The target is a DUF4242 domain-containing protein from Halobacteria. Its binding site spans helices and adjoining loops, where glutamates and aspartates surround small patches of nonpolar surface. The binder is a nanobody, numbered sequentially along its chain.

Target sequence: MSDTNDYLILRELPEPITEDELDAAAEASGEALSELREEGVDIRWVDSEVLTDDDGGIVGTFCHYEAENEDAVREHADRAELPATKVTRRGEPLSGE

Starting nanobody: QVQLQESGGGLVQAGGSLRLTCALSERSSRILTMGWFRQPPGKEREFVASLRWISGITHYTDSVKGRFTISRDNAENTLYLQMNSLKTEDTAVYYCAATGILGTIKAEEYRYWGQGTQVTVSS

Predicted structure:
């Protein structure tokens, strides 16, 4: 019954932001997800990594979403007013020893 | 729905001052950057100043630096542009704009726009 794919999204910011600004962006993201789900869009946040520069400034995120298609991922980004610098399918993890 | 309304424009002599006001109809968690743009007669819309709502970080175009001050009133959901030492070159329609975390100095990155207020600086 799951007709979703895994996506990885690079979100590059035009300049570094603060932790409080990141928190506000995360809230906007959650609100946009709720709106889409109410409209019947199958989309879910899985995990995100915060990207920092050498001074500890937040310069972006690297996010993992499950969604019915790439358009859903991009519509989410548009509603949340977040960048979607690159959206690609998440493949199988690399194995290493 | 977020709506922006500018006020405070008008006719002023060179060397004078004006204070523009931009009222937000409501606060949205998605609005994280606000700014002022202007469109001089016969020219494209250009960046004037921006303010990141949470951090208070500001940016100014070089031609207004030291003369214009962008500020906010959180309690009133209001953005201001204090314009001092006005020059005839400052004559333009001034627009208030707002956007989320993507906000920079580029007009195309701003999602919400006011109707504009005319500022005319006479010599």
């Amino acid at each position: 019954m799951s007709d979703t794919n895994d996506y990885l999204i690079l979100r590059e910011l035009p300049e570094p932001i603060t932790e409080d600004e990141l928190d506000a962006a995360a809230e906007a993201s959650g609100e946009a997800l709720s709106e889409l789900r109410e409209e019947g869009v199958d989309i879910r946040w899985v995990d995100s990594e915060v990207l920092t520069d050498d001074d500890g400034g937040i310069v972006g995120t690297f996010c993992h979403y499950e969604a019915e298609n790439e358009d859903a991922v991009r519509e989410h980004a548009d509603r949340a007013e977040l960048p979607a610098t690159k959206v690609t399918r998440r493949g199988e993890p690399l194995s290493g020893e | 729905q977020v709506q922006l309304q500018e006020s405070g424009g008008g006719l002023v002599q060179a060397g004078g001052s004006l204070r523009l006001t931009c009222a937000l109809s409501e606060r949205s968690s998605r609005i994280l950057t606000m700014g002022w743009f202007r469109q001089p007669p016969g020219k494209e819309r250009e960046f004037v100043a921006s303010l990141r709502w949470i951090s208070g970080i500001t940016h100014y175009t070089d031609s207004v630096k030291g003369r214009f001050t962008i500020s906010r009133d959180n309690a009133e959901n209001t953005l201001y542009l204090q314009m001092n030492s006005l020059k005839t070159e400052d004559t333009a329609v001034y627009y208030c704009a707002a956007t989320g975390i993507l906000g920079t100095i580029k007009a195309e990155e701003y999602r919400y726009w006011g109707q504009g207020t005319q500022v005319t600086v006479s010599s």

Every structure and binding outcome here is computed, not measured. Each candidate carries one or two swaps and is compared with the parent sequence, the best design so far.

## Candidate 1: positions 30 and 54

The nanobody receives lysine in place of Arg30 and valine in place of Ile54. In CDR1, Arg30 forms salt bridges with target Glu31 and Glu35, rests on Ala28 and hydrogen-bonds to the Arg79 backbone. In CDR2, Ile54 lies against target Asp20 and Glu21.

The pair is predicted to diminish binding sharply, leaving no reliable bound model. Lysine keeps the charge but may not bridge so many partners, while valine offers less surface. Either could be responsible.

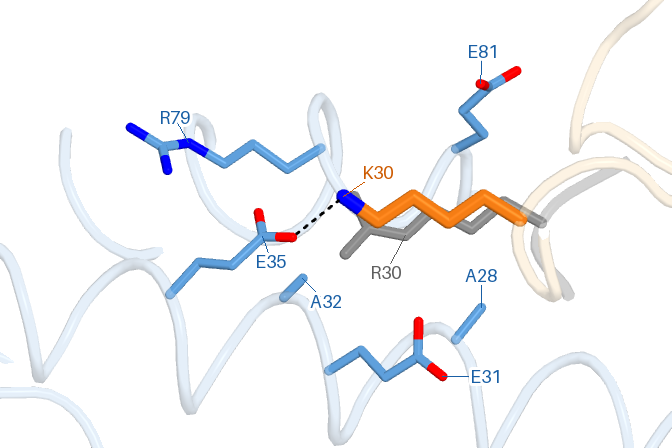
Lysine (orange) in place of Arg30 (gray), near target Ala28, Glu31, Glu35 and Arg79 (blue). Dashes in these pictures mark polar contacts in a single prediction; the description keeps to bonds found in a majority of the models.

## Candidate 2: position 100

Arginine goes in place of Gly100, a CDR3 residue whose backbone hydrogen-bonds to target Glu81.

The calculation strongly disfavors the swap and cannot place the nanobody with confidence. Positive charge might seem suited to an acidic site, but this position may have no room for a side chain.

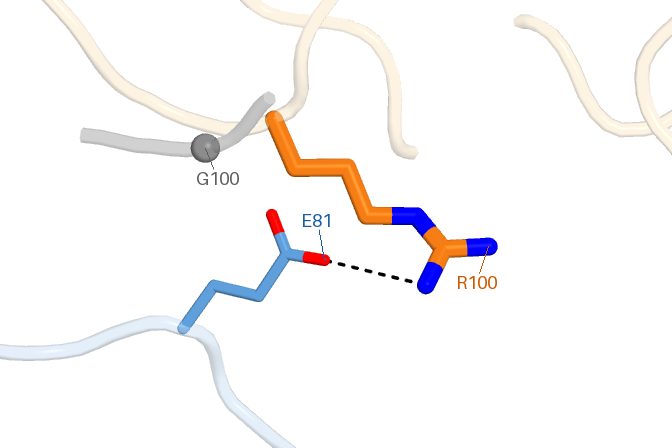
Arginine in place of Gly100, beside target Glu81.

## Candidate 3: positions 30 and 111

Lysine in place of Arg30 returns, now with threonine in place of Arg111. This CDR3 arginine forms salt bridges with target Asp78 and Glu81, leans on Glu81 and hydrogen-bonds to the Asp78 backbone.

Predicted binding falls steeply, and the pose becomes uncertain. Short, neutral threonine cannot make salt bridges, though Lys30 may share the blame.

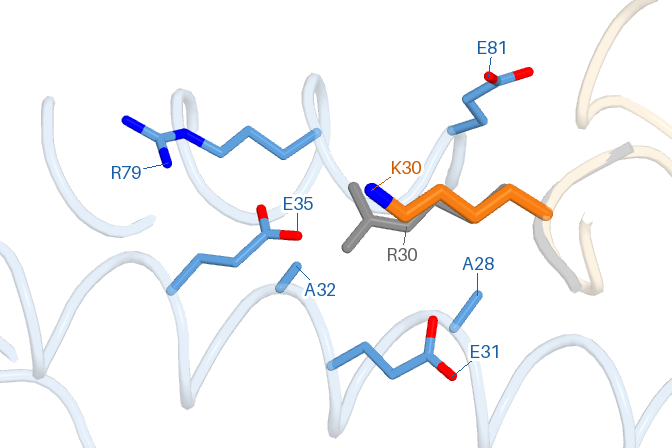
Lysine in place of Arg30, overlaid on the parent's pose near target Glu31, Glu35 and Arg79.

## Candidate 4: positions 102 and 111

Here phenylalanine stands in place of Leu102, which only grazes target Pro14, and aspartate in place of Arg111, the partner of Asp78 and Glu81.

This candidate is heavily disfavored by the calculation, with no dependable pose. Aspartate would face like charges, so repulsion is plausible, but the ring's effect cannot be separated out.

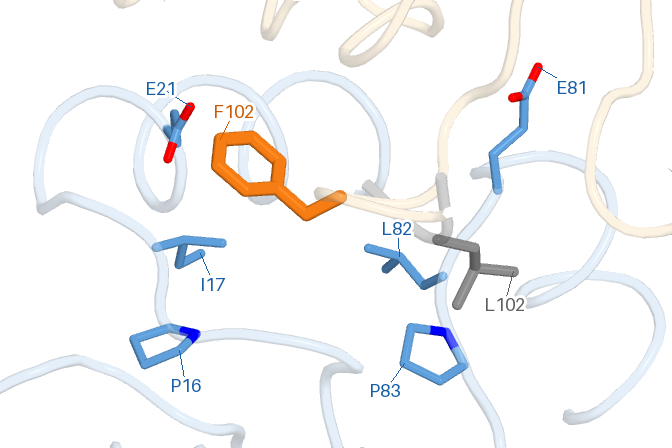
Phenylalanine in place of Leu102, overlaid on the parent's pose near target Ile17, Glu21 and Leu82.

## Candidate 5: positions 52 and 101

The swaps are phenylalanine in place of Arg52 and glutamate in place of Ile101. Arg52, in CDR2, forms salt bridges with target Glu15 and Glu21, lies along Glu15 and Ile17, and hydrogen-bonds to the Pro16 backbone. Ile101 just brushes target Glu81.

Together they are predicted to diminish binding greatly, and no convincing complex emerges. Removing a positive charge and adding a negative one probably both clash with this acidic surface.

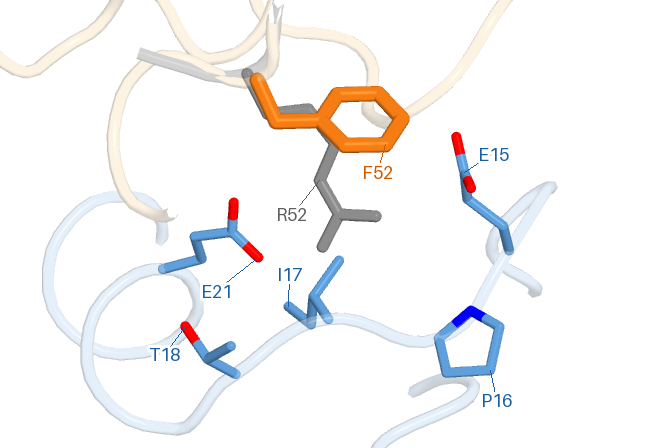
Phenylalanine in place of Arg52, overlaid on the parent's pose near target Glu15, Ile17 and Glu21.

## Candidate 6: positions 103 and 111

Glutamine comes in place of Gly103, which has slight contact with target Glu15, and asparagine in place of Arg111, which engages Asp78 and Glu81.

The calculation disfavors the pair by a wide margin and settles on no trustworthy pose. Asparagine lacks arginine's reach and charge, and glutamine may also restrict the loop.

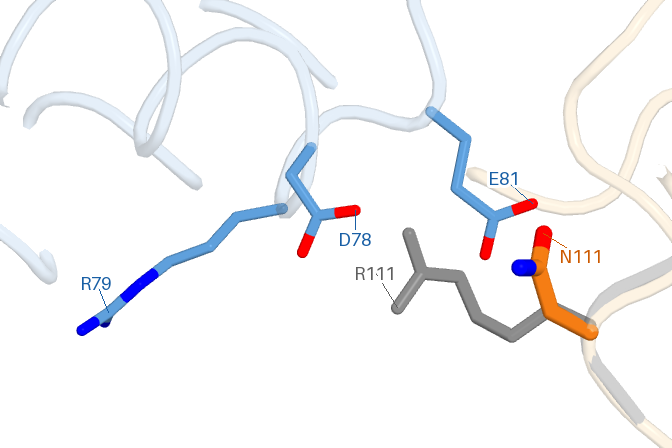
Asparagine in place of Arg111, overlaid on the parent's pose near target Asp78, Arg79 and Glu81.

## Candidate 7: position 100

Alanine in place of Gly100 adds just a methyl group where the nanobody's backbone meets target Glu81.

The swap is predicted to diminish binding severely, again without a credible pose. Since small and large side chains both fare badly, the position probably needs glycine's compactness or its unusual backbone angles.

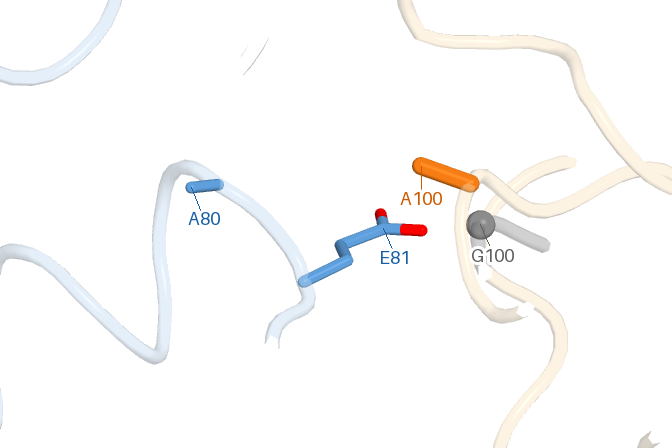
Alanine in place of Gly100, beside target Ala80 and Glu81.

## Candidate 8: positions 57 and 112

This candidate has histidine in place of Ile57, a CDR2 residue with no consistent target contact, and phenylalanine in place of Tyr112, which skims target Glu81 from CDR3.

The pair is predicted to boost binding and becomes the parent sequence. Neither new residue touches the target consistently, and the nanobody's Arg111 loses its bonds to Asp78. The contacts do not explain the gain, and neither swap can be credited alone.

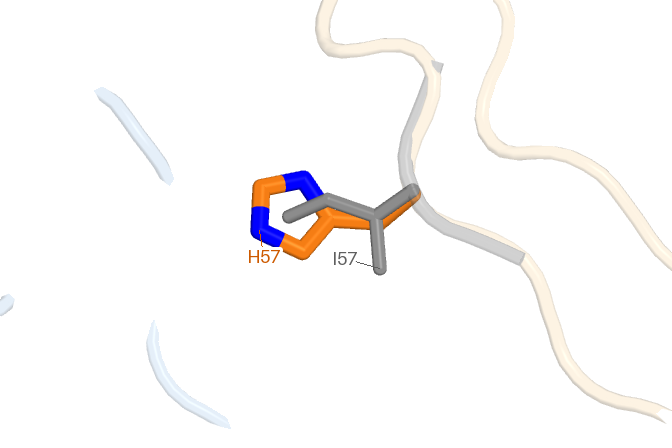
Histidine in place of Ile57, with no target residue close enough to draw.

## Candidate 9: positions 52 and 99

Tyrosine goes in place of both Arg52, the partner of target Glu15 and Glu21, and Thr99, a CDR3 residue that hydrogen-bonds to target Glu81.

The calculation strongly disfavors this version, whose placement is unresolved. Like phenylalanine, tyrosine cannot supply the salt bridges at position 52, and a ring at 99 may crowd the loop.

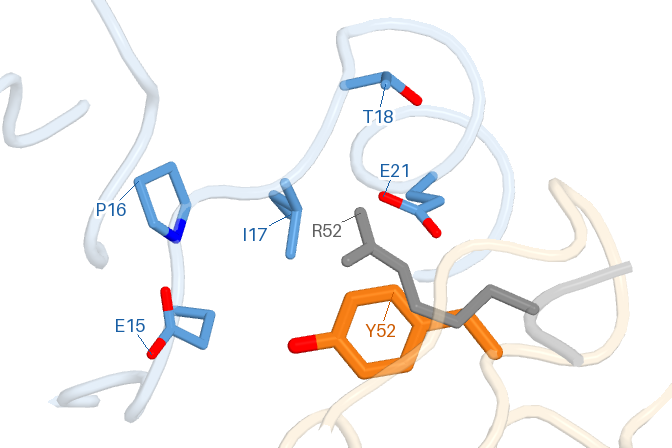
Tyrosine in place of Arg52, near target Glu15, Pro16, Ile17 and Glu21.

## Candidate 10: positions 55 and 111

Threonine in place of Ser55 accompanies histidine in place of Arg111. Ser55, in CDR2, hydrogen-bonds to target Glu21, while Arg111 now contacts just Glu81.

A large drop in binding is predicted, with no reliable pose. Threonine keeps a hydroxyl but adds branching, and histidine is shorter than arginine and mostly uncharged. Either change could disrupt a bond to a glutamate.

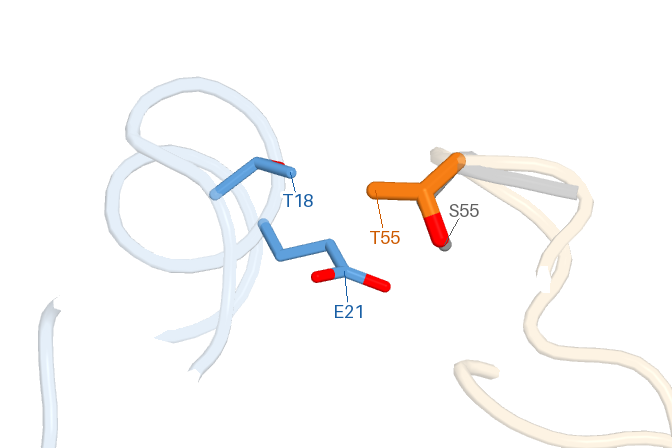
Threonine in place of Ser55, overlaid on the parent's pose near target Thr18 and Glu21.

## Candidate 11: position 101

The single swap is phenylalanine in place of Ile101, which in this parent rests against target Glu81.

The calculation favors it, so Phe101 joins His57 and Phe112 in the parent sequence. The ring contacts target Leu82 as well as Glu81. Elsewhere on the nanobody, Arg111 regains its bonds to Asp78, while His59 loses its hydrogen bond to Glu15. The broader side chain likely covers more nonpolar surface and may steady CDR3.

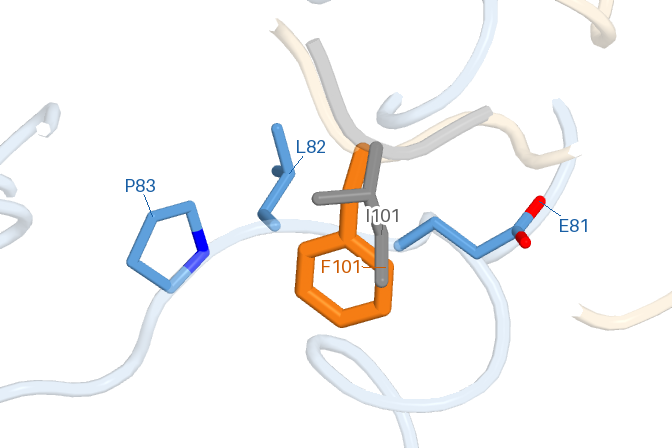
Phenylalanine in place of Ile101, beside target Glu81, Leu82 and Pro83.

## Candidate 12: positions 28 and 101

Threonine is tried in place of Ser28, a CDR1 residue without lasting target contact, along with glutamate in place of Phe101, which covers target Glu81 and Leu82.

This is predicted to diminish binding drastically, and the pose is uncertain. Glutamate is the likelier cause, since it would put negative charge beside Glu81, but it is never tested alone.

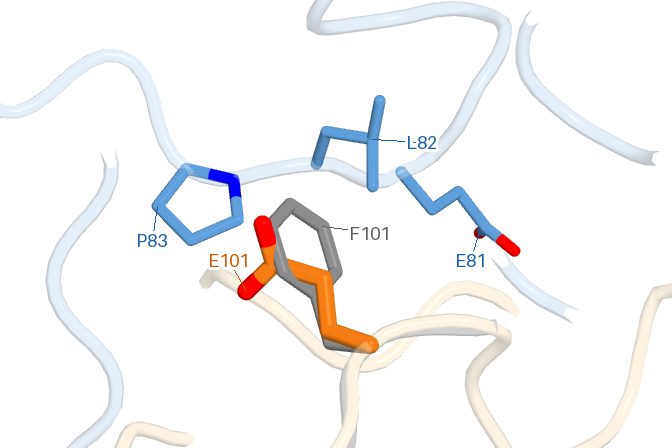
Glutamate in place of Phe101, beside target Glu81, Leu82 and Pro83.

## Candidate 13: positions 102 and 111

Asparagine enters in place of Leu102, which now nestles against target Ile17 and Glu21. Histidine again stands in place of Arg111, the partner of Asp78 and Glu81.

The combination is heavily disfavored by the calculation and yields no convincing pose. A polar amide probably suits Ile17 poorly, and the lost positive charge may matter as much.

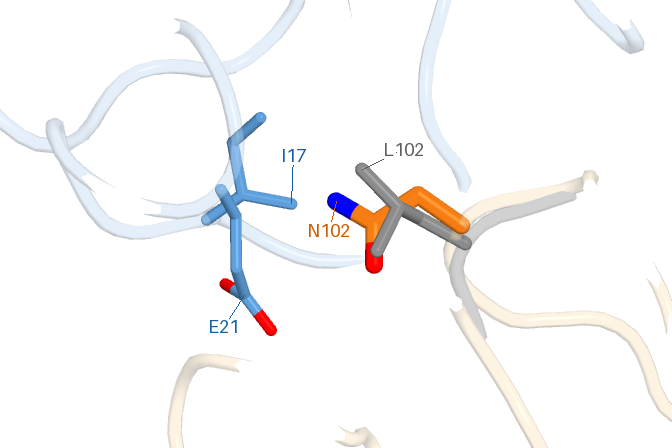
Asparagine in place of Leu102, overlaid on the parent's pose near target Ile17 and Glu21.

## Candidate 14: position 111

Tyrosine in place of Arg111 is the only change, at the residue bonded to target Asp78 and Glu81.

The swap is predicted to diminish binding. Tyrosine still lies against Glu81 but makes no salt bridge. The nanobody's His59 regains its bond to Glu15, yet other links disappear: Arg30 to target Glu35, Arg52 to Glu15 and Thr99 to Glu81. Consistent with the other variants here, the position appears to want a long, positive side chain.

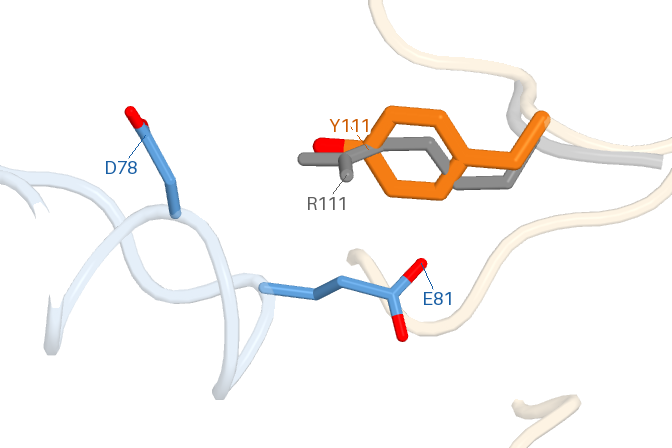
Tyrosine in place of Arg111, near target Asp78 and Glu81.

## Candidate 15: position 102

Phenylalanine in place of Leu102 now appears alone, at the contact with target Ile17 and Glu21.

The calculation disfavors it. The ring keeps those contacts and reaches Ala25, while the nanobody's Arg52 and His59 gain contacts with Glu15. These additions do not explain the decline, though leucine's shape may simply fit better.

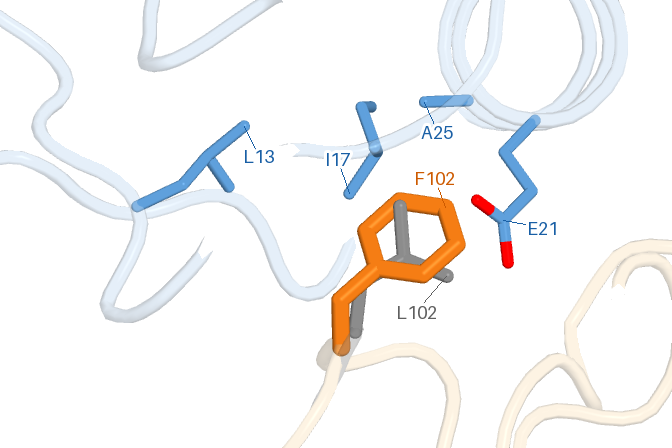
Phenylalanine in place of Leu102, among target Leu13, Ile17, Glu21 and Ala25.

## Candidate 16: position 32

Tyrosine goes in place of Leu32, a CDR1 residue that sits against target Ala24.

Binding is predicted to diminish. Tyrosine still meets Ala24, and the nanobody's His59 recovers its hydrogen bond to Glu15, so the contacts offer no clear cause. A large ring with a polar tip may suit this small nonpolar patch less well.

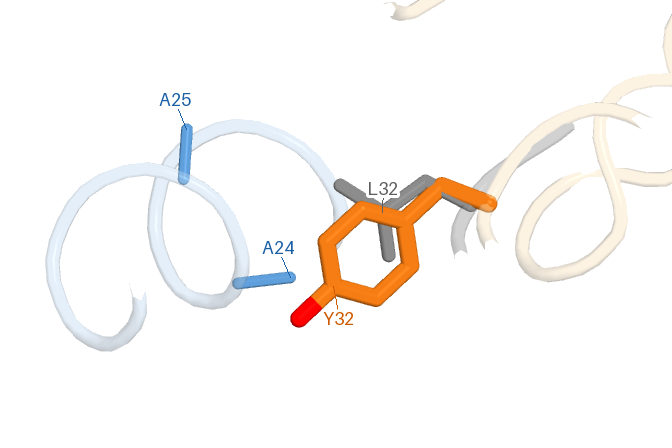
Tyrosine in place of Leu32, beside target Ala24 and Ala25.

## What the target wants

The best design is candidate 11, with histidine in place of Ile57, phenylalanine in place of Ile101 and phenylalanine in place of Tyr112. It is predicted to bind far better than the starting nanobody. Its modelled interface is moderately confident and includes a hydrogen bond from His57 to target Glu15.

Final nanobody: QVQLQESGGGLVQAGGSLRLTCALSERSSRILTMGWFRQPPGKEREFVASLRWISGHTHYTDSVKGRFTISRDNAENTLYLQMNSLKTEDTAVYYCAATGFLGTIKAEEYRFWGQGTQVTVSS

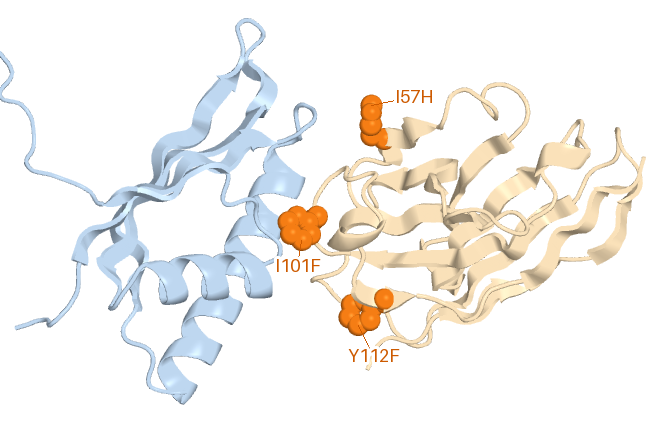
The final complex, with the target in pale blue, the nanobody in pale orange and the changed side chains as orange spheres.

The predictions favor keeping arginines opposite the target's acidic clusters: Arg30 against Glu31 and Glu35, Arg52 against Glu15 and Glu21, and Arg111 against Asp78 and Glu81. Only Arg111 is tested alone, so its case is the clearest. The nanobody's Ser55, His57 and Thr99 add hydrogen bonds to target glutamates, and position 100 favors glycine.

Among the nonpolar contacts, the predictions favor phenylalanine at nanobody position 101 over target Glu81 and Leu82, and leucine at 32 and 102 against Ala24 and Ile17 respectively. Ile54 stays against target Asp20 and Glu21. They argue against losing the arginines, placing acidic residues near Glu81, adding a side chain at 100, or putting aromatic rings at 32 or 102, even where a ring makes more contacts.